# Mutations in a minibinder against divalent cation tolerance protein

The target is divalent cation tolerance protein.

Target sequence: MFSICYVTTPTMIVASTLSKILVQNRRVAACVNIVPSVTSVYEWEGELKEDTECLMIIKTQTSRVKDIIELVKANHPYDCPEIISMPMGEGYVPYLDWISQKTGSRIG

Starting binder: GESSSNSRSRSHHGSAEEQIEAMLKFLAKLMKQLAEELEEGEEDEEDLEELMEALAEFMEEFAEYLAR

Structure prediction before any mutation:
């Protein structure tokens, strides 16, 4: 079972640093694609907001999603960061196997 | 005139000041994470080194951002 997580960050530097932690340090994600600029439109405290943020697209095993949520929550600069996940459907099996390999064991 | 931060209220969240605040909050949380791993004392040395390297790289990039 594989999942994609979406996390937004206020800057590319935060996104890049979080990605290195998730992929290299903690090995809870196989790959993070970073979209350098997305426009977030939402209402906050009675005002319509339009912010420019970065979007992290995180590929991992479903069993590691809770670890990602905990790590992002612990390190994200916002009090209530955007952290959501969705199940992957079918994928290219060798790539999915690679995800399992990168996130299934601790490697120094 | 370098108004890349969009000085209107919509862009207030993305202003340089708001971005600096967010990066400072992020730094504080990274340092807390590192401190917790140091207290464990039995963490894998490679994992600790990787986290310290990530922190150092963040600090360098943040310093460059501030110098702009």
């Amino acid at each position: 079972m594989f999942s994609i997580c979406y996390v937004t960050t206020p800057t590319m530097i935060v996104a890049s640093t979080l990605s290195k932690i998730l992929v290299q340090n903690r090995r809870v994600a196989a790959c993070v694609n970073i979209v350098p600029s997305v426009t977030s439109v939402y209402e906050w405290e009675g005002e319509l907001k339009e912010d420019t943020e970065c979007l992290m697209i995180i590929k991992t095993q479903t069993s590691r999603v809770k670890d990602i949520i905990e790590l992002v929550k612990a390190n994200h600069p916002y009090d209530c960061p955007e952290i959501i996940s969705m199940p992957m459907g079918e994928g290219y099996v060798p790539y999915l196997d690679w995800i399992s390999q990168k996130t299934g064991s601790r490697i120094g | 005139g370098e108004s890349s931060s969009n000085s209107r209220s919509r862009s207030h969240h993305g202003s340089a000041e708001e971005q600096i605040e967010a990066m400072l909050k992020f730094l504080a949380k990274l340092m807390k994470q590192l401190a917790e791993e140091l207290e464990e004392g039995e963490e894998d040395e490679e994992d600790l080194e990787e986290l310290m390297e990530a922190l150092a790289e963040f600090m360098e990039e943040f310093a460059e951002y501030l110098a702009r």

All structures and binding effects below are model predictions, not experimental findings.

## The nonpolar face around target Ile13 and Thr17

The first variant combines M23L, A54S and E61V. Binder Met23 packs against target Thr11 and Ile13, Ala54 grazes target Thr17, and Glu61 touches target Ile13. After these mutations, the binder is predicted to bind more loosely, so the starting design remains the parent. No reliable complex emerges to explain the loss.

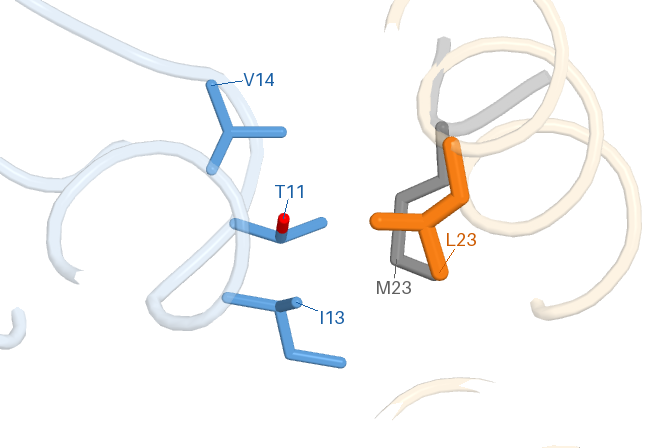
M23L near target Thr11, Ile13 and Val14, with the old side chain gray, the new one orange and target residues blue. Here and below, any dashes link polar atoms that lie close in one sampled model; the text follows the consensus of the predictions, so the two can differ.

F26M replaces a binder ring that contacts target Val14, Thr17, Leu18, Asn75 and Pro77. As a result, predicted affinity increases, and this variant becomes the parent. Met26 keeps only Val14, Thr17 and Leu18. Elsewhere, binder Glu61 gains a salt bridge to target Lys20, while binder Leu51 leaves target Ile21. A flexible chain may fit this site better than a rigid ring.

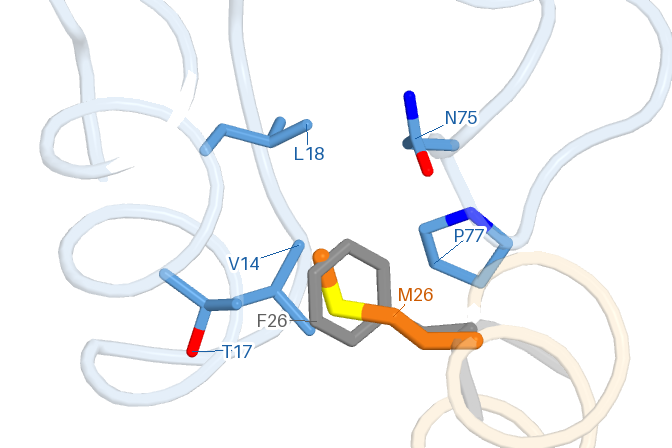
F26M among target Val14, Thr17, Leu18, Asn75 and Pro77.

F58V shortens the binder side chain that covers target Ile13 and Thr17. Set against the parent, this variant is predicted to be a much weaker binder. It has no dependable pose. Valine is probably too short to cover this surface, and it also favors helices less.

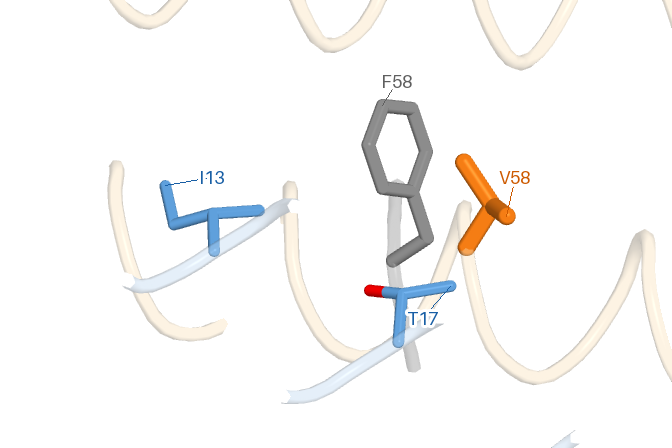
F58V beside target Ile13 and Thr17.

## Contacts flanking the nonpolar face

K29F, L51Y and F62A come together. Binder Lys29 lies against target Asn75 and His76 and hydrogen-bonds to the backbone of His76 and Tyr78. Binder Leu51 and Phe62 only brush target Asn25 and Ile13, respectively. The predicted consequence for complex formation is a large loss, with no settled pose. Phenylalanine cannot make the lysine's hydrogen bonds, though the other mutations may also contribute.

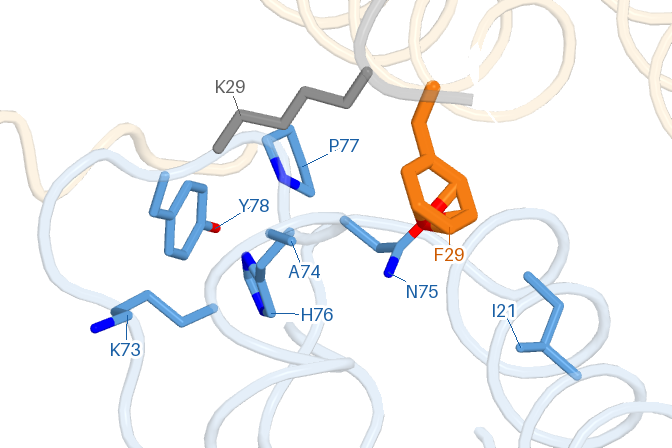
K29F beside the target stretch from Lys73 to Tyr78.

The next variant carries A22L, K25W and E50W. Binder Ala22 sits against target Pro10 and Pro77, and Lys25 also touches that Pro77. Binder Glu50 contacts target Gln24 and Asn25 and pairs with Arg27. Predicted binding is severely impaired, and the binder cannot be placed reliably. All the replacements are bulkier, so crowding is plausible.

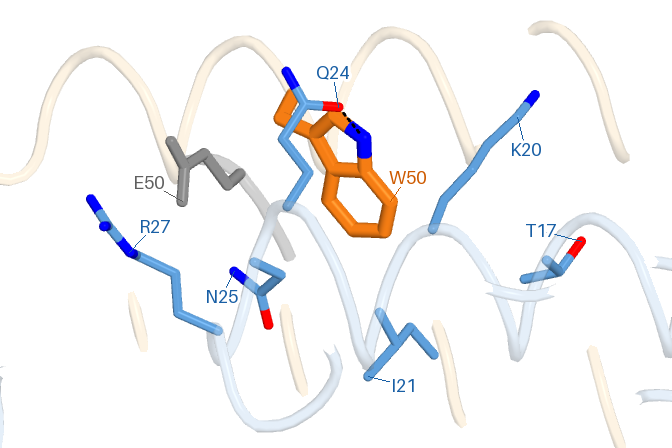
E50W near target Gln24, Asn25 and Arg27.

## The polar rim and the binder's N-terminal segment

H12A, E50H and E61D alter binder His12, which has no steady target contact, and Glu50 and Glu61, which form salt bridges to target Arg27 and Lys20. With these mutations, engagement is expected to be enhanced, and all three pass into the new parent. Both bridges disappear. His50 stays against target Gln24 and Asn25 and adds a hydrogen bond to the Gln24 backbone. Asp61 still touches target Ile13, and Ala12 skims target Asp51 and Thr52. The new hydrogen bond may help, but its effect is not isolated.

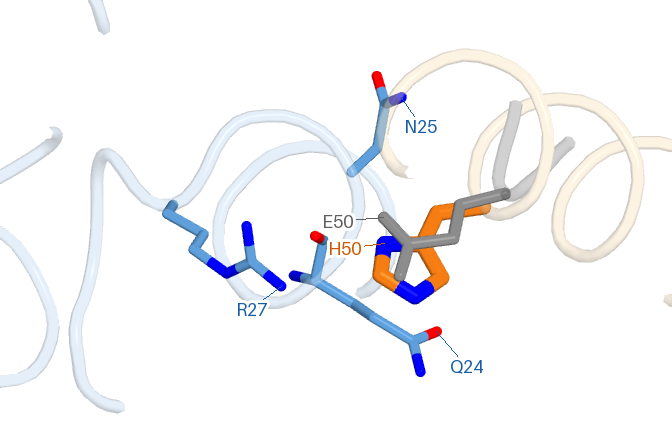
E50H with target Gln24, Asn25 and Arg27.

S11G removes a binder loop side chain that grazes target Asp51. Afterward, the binder is predicted to bind about as before, and the parent is kept. Gly11 makes a backbone hydrogen bond to target Tyr42, which may count for little in a flexible loop.

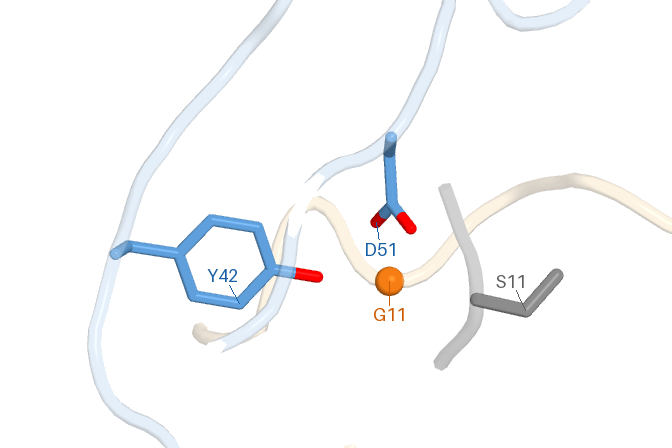
S11G near target Tyr42 and Asp51, with the old binder laid onto the new pose.

S5A, N6M and M26L follow. Binder Ser5 brushes target Asp79, Asn6 has no lasting contact, and Met26 rests on target Val14, Thr17 and Leu18. Predicted affinity decreases. Ala5 and Met6 have no steady partners, and Leu26 no longer reaches target Leu18. The shorter, branched side chain is the likeliest cause, although it is not tested alone.

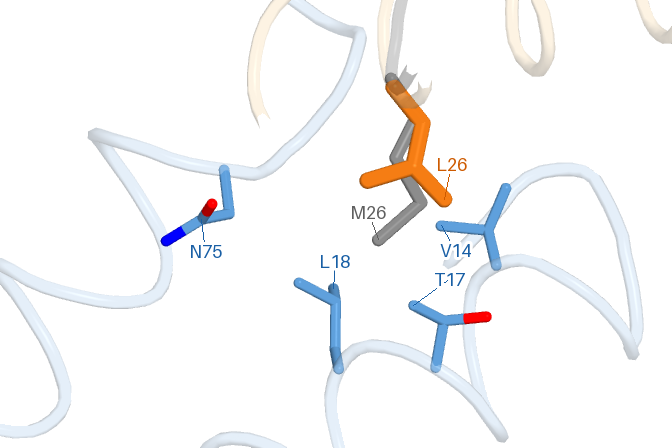
M26L with target Val14, Thr17, Leu18 and Asn75.

D47L changes binder Asp47, whose backbone hydrogen-bonds to target Asn25. This variant is predicted to be a weaker binder than the parent. Leu47 preserves the bond and adds packing against target Asn25 and Arg26. An acid probably suits the neighborhood of target Arg26 and Arg27 better than a hydrocarbon does.

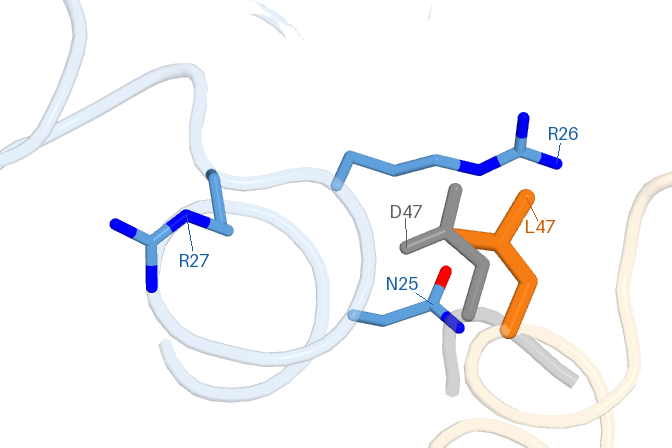
D47L beside target Asn25, Arg26 and Arg27.

## Helix 3 and the charged contacts

H50F, E53Q and F58R all fall in binder helix 3. His50 hydrogen-bonds to the target Gln24 backbone, Glu53 barely reaches the same residue, and Phe58 covers target Ile13 and Thr17. The model predicts a large loss in complex formation and yields no trustworthy pose. Phe50 cannot donate the side-chain hydrogen bond, and Arg58 brings charge to a largely nonpolar site, so either could be responsible.

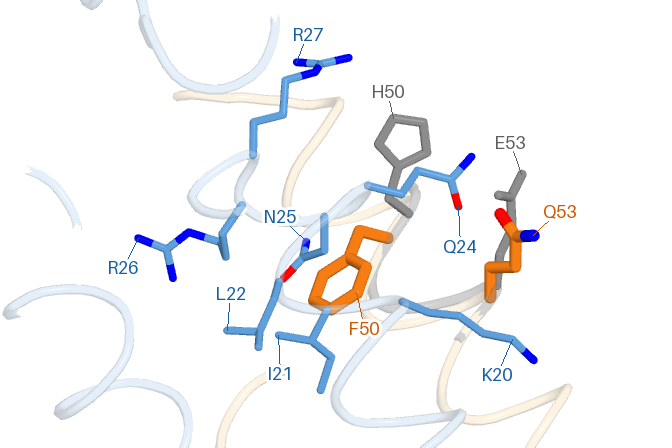
H50F and E53Q near target Lys20, Gln24 and Asn25, with the variant laid onto the parent's pose.

K29R, E57R and F58Y alter binder Lys29, which hydrogen-bonds to the target His76 backbone, Glu57, which pairs with target Lys20, and Phe58 on target Ile13 and Thr17. Computed binding is strongly impaired. Arg29 adds a hydrogen bond to the target Tyr78 backbone and a salt bridge to Asp79, and Tyr58 keeps the ring's contacts. Arg57, however, places a positive charge beside target Lys20. That repulsion may outweigh the added contacts, though the Tyr58 hydroxyl could also be costly.

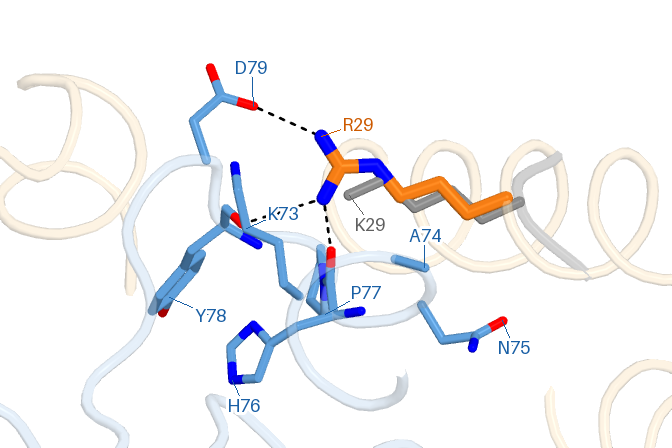
K29R along the target stretch from Lys73 to Asp79.

N6D, S9G and E37W change binder Asn6, which has no steady partner, Ser9, which skims target Asp51 and Tyr78, and Glu37, which pairs with target Arg26. Engagement is expected to be roughly preserved, and the parent stays. None of the new residues holds a target contact, suggesting that the Glu37 salt bridge is dispensable.

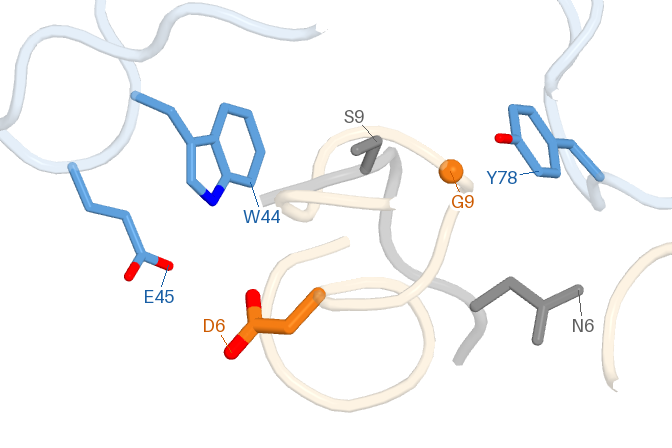
N6D and S9G near target Trp44, Glu45 and Tyr78, with the old binder laid onto the new pose.

A22R, K29V and E57G replace binder Ala22 against target Pro10 and Pro77, Lys29 against target Asn75 and His76, and Glu57 opposite target Lys20. After these mutations, the binder is predicted to bind far more loosely. No convincing pose remains. Crowding by Arg22, lost polar bonds and helix weakening by Gly57 are all possible causes.

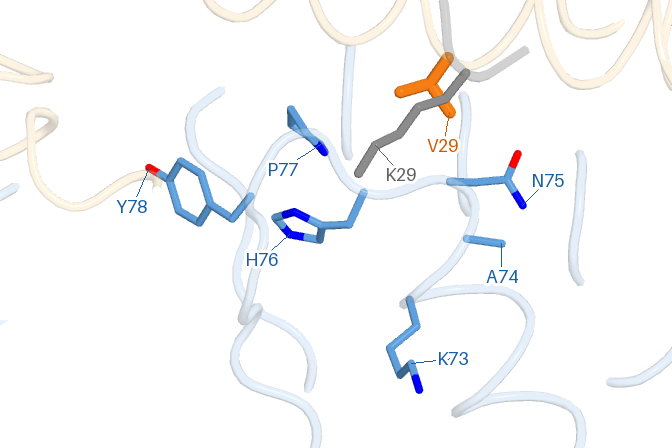
K29V beside target Ala74, Asn75, His76 and Pro77.

## Helix 2 and its neighbors

In the variant with G1N, Q33F and E43D, only binder Gln33 starts with a steady contact, a hydrogen bond to target Asn75. Predicted affinity increases, and the variant becomes the parent. Phe33 packs against target Arg26, Leu71 and Asn75, while Asn1 and Asp43 make no lasting contact. Binder Met26 also gains target Pro77, Lys29 regains the target Tyr78 backbone, and Leu51 returns to target Ile21. The ring probably drives the gain by extending the buried surface, although it is not tested alone.

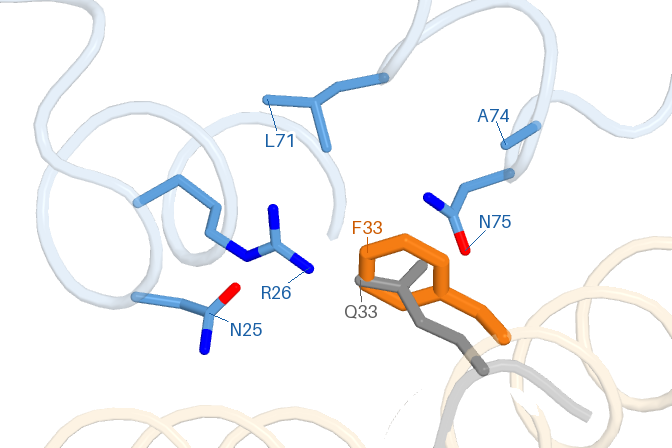
Q33F among target Arg26, Leu71 and Asn75.

S7N, S11G and A28P involve binder residues without steady target contacts. Relative to the parent, this variant is predicted to be a much weaker binder. The new residues make no steady contacts either, but binder Ala22 and Met26 both leave target Pro77, among other rearrangements. Because S11G alone was about neutral earlier, a likely cause is Pro28 distorting helix 2.

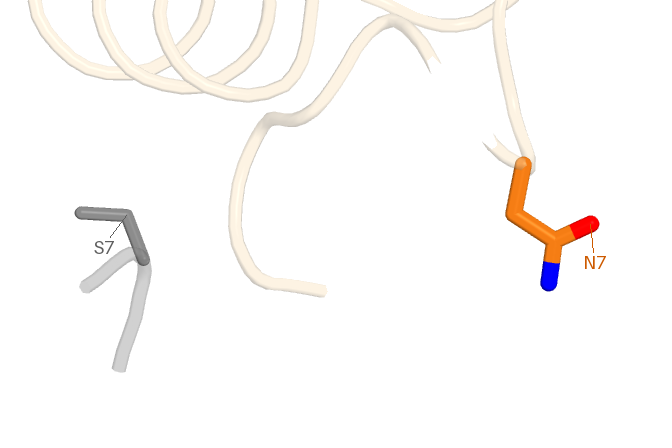
S7N, with the old binder laid onto the new pose and no target residue close enough to draw.

M26F, L30M and L51Y alter binder Met26 on target Val14, Thr17, Leu18 and Pro77, Leu30 on target Thr17, and Leu51 on target Ile21. A large loss in complex formation is predicted. Met30 keeps its contact, Phe26 adds target Asn75, and Tyr51 reaches target Asn25 and hydrogen-bonds to Asn75. However, the pose shifts: binder Ala22 leaves target Pro77, and Lys29 loses its His76 packing and Tyr78 hydrogen bond. The added bulk may displace helix 2, consistent with the earlier preference for Met26.

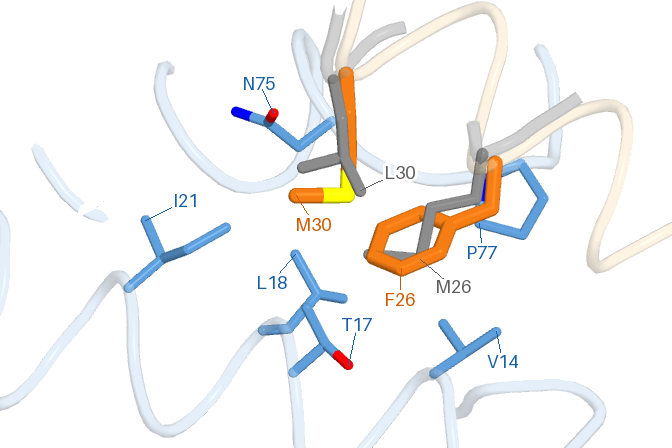
M26F and L30M near target Val14, Thr17, Leu18 and Ile21.

## What the target favors

The best design carries G1N, H12A, F26M, Q33F, E43D, E50H and E61D. It is predicted to bind far better than the starting design, with a confidently modelled interface.

Final binder: NESSSNSRSRSAHGSAEEQIEAMLKMLAKLMKFLAEELEEGEDDEEDLEHLMEALAEFMEDFAEYLAR

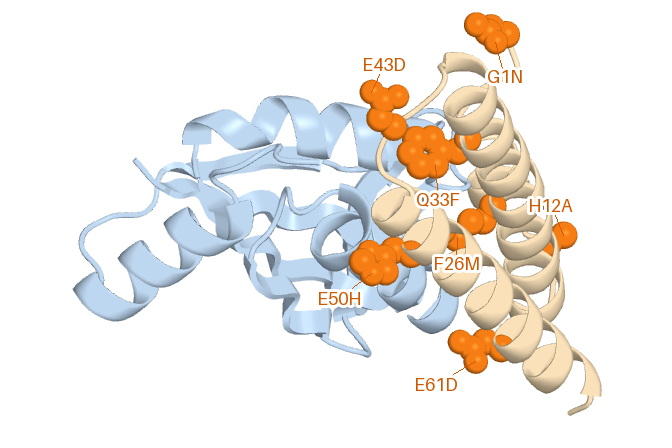
The final complex, with the target pale blue, the binder pale orange and the mutated side chains as orange spheres.

The predictions favor a nonpolar center on binder helices 2 and 3: flexible Met26 against target Val14, Thr17, Leu18 and Pro77, and aromatic Phe58 over target Ile13 and Thr17. At the rim, they favor acidic binder Asp47 near the target's arginines.

Evidence from combined mutations also supports binder Phe33 against target Arg26 and Leu71, a small Ala22 by the target prolines, and Leu51 on target Ile21. It likewise supports hydrogen-bond donors, with binder Lys29 at the target His76 and Tyr78 backbone and His50 at the target Gln24 backbone, and an acidic binder Glu57 facing target Lys20.

The predictions disfavor valine at binder position 58 and leucine at 47, and probably also bulk at 22 or 51, positive charge at 57 and proline within helix 2. Extra contacts alone do not ensure tighter predicted binding.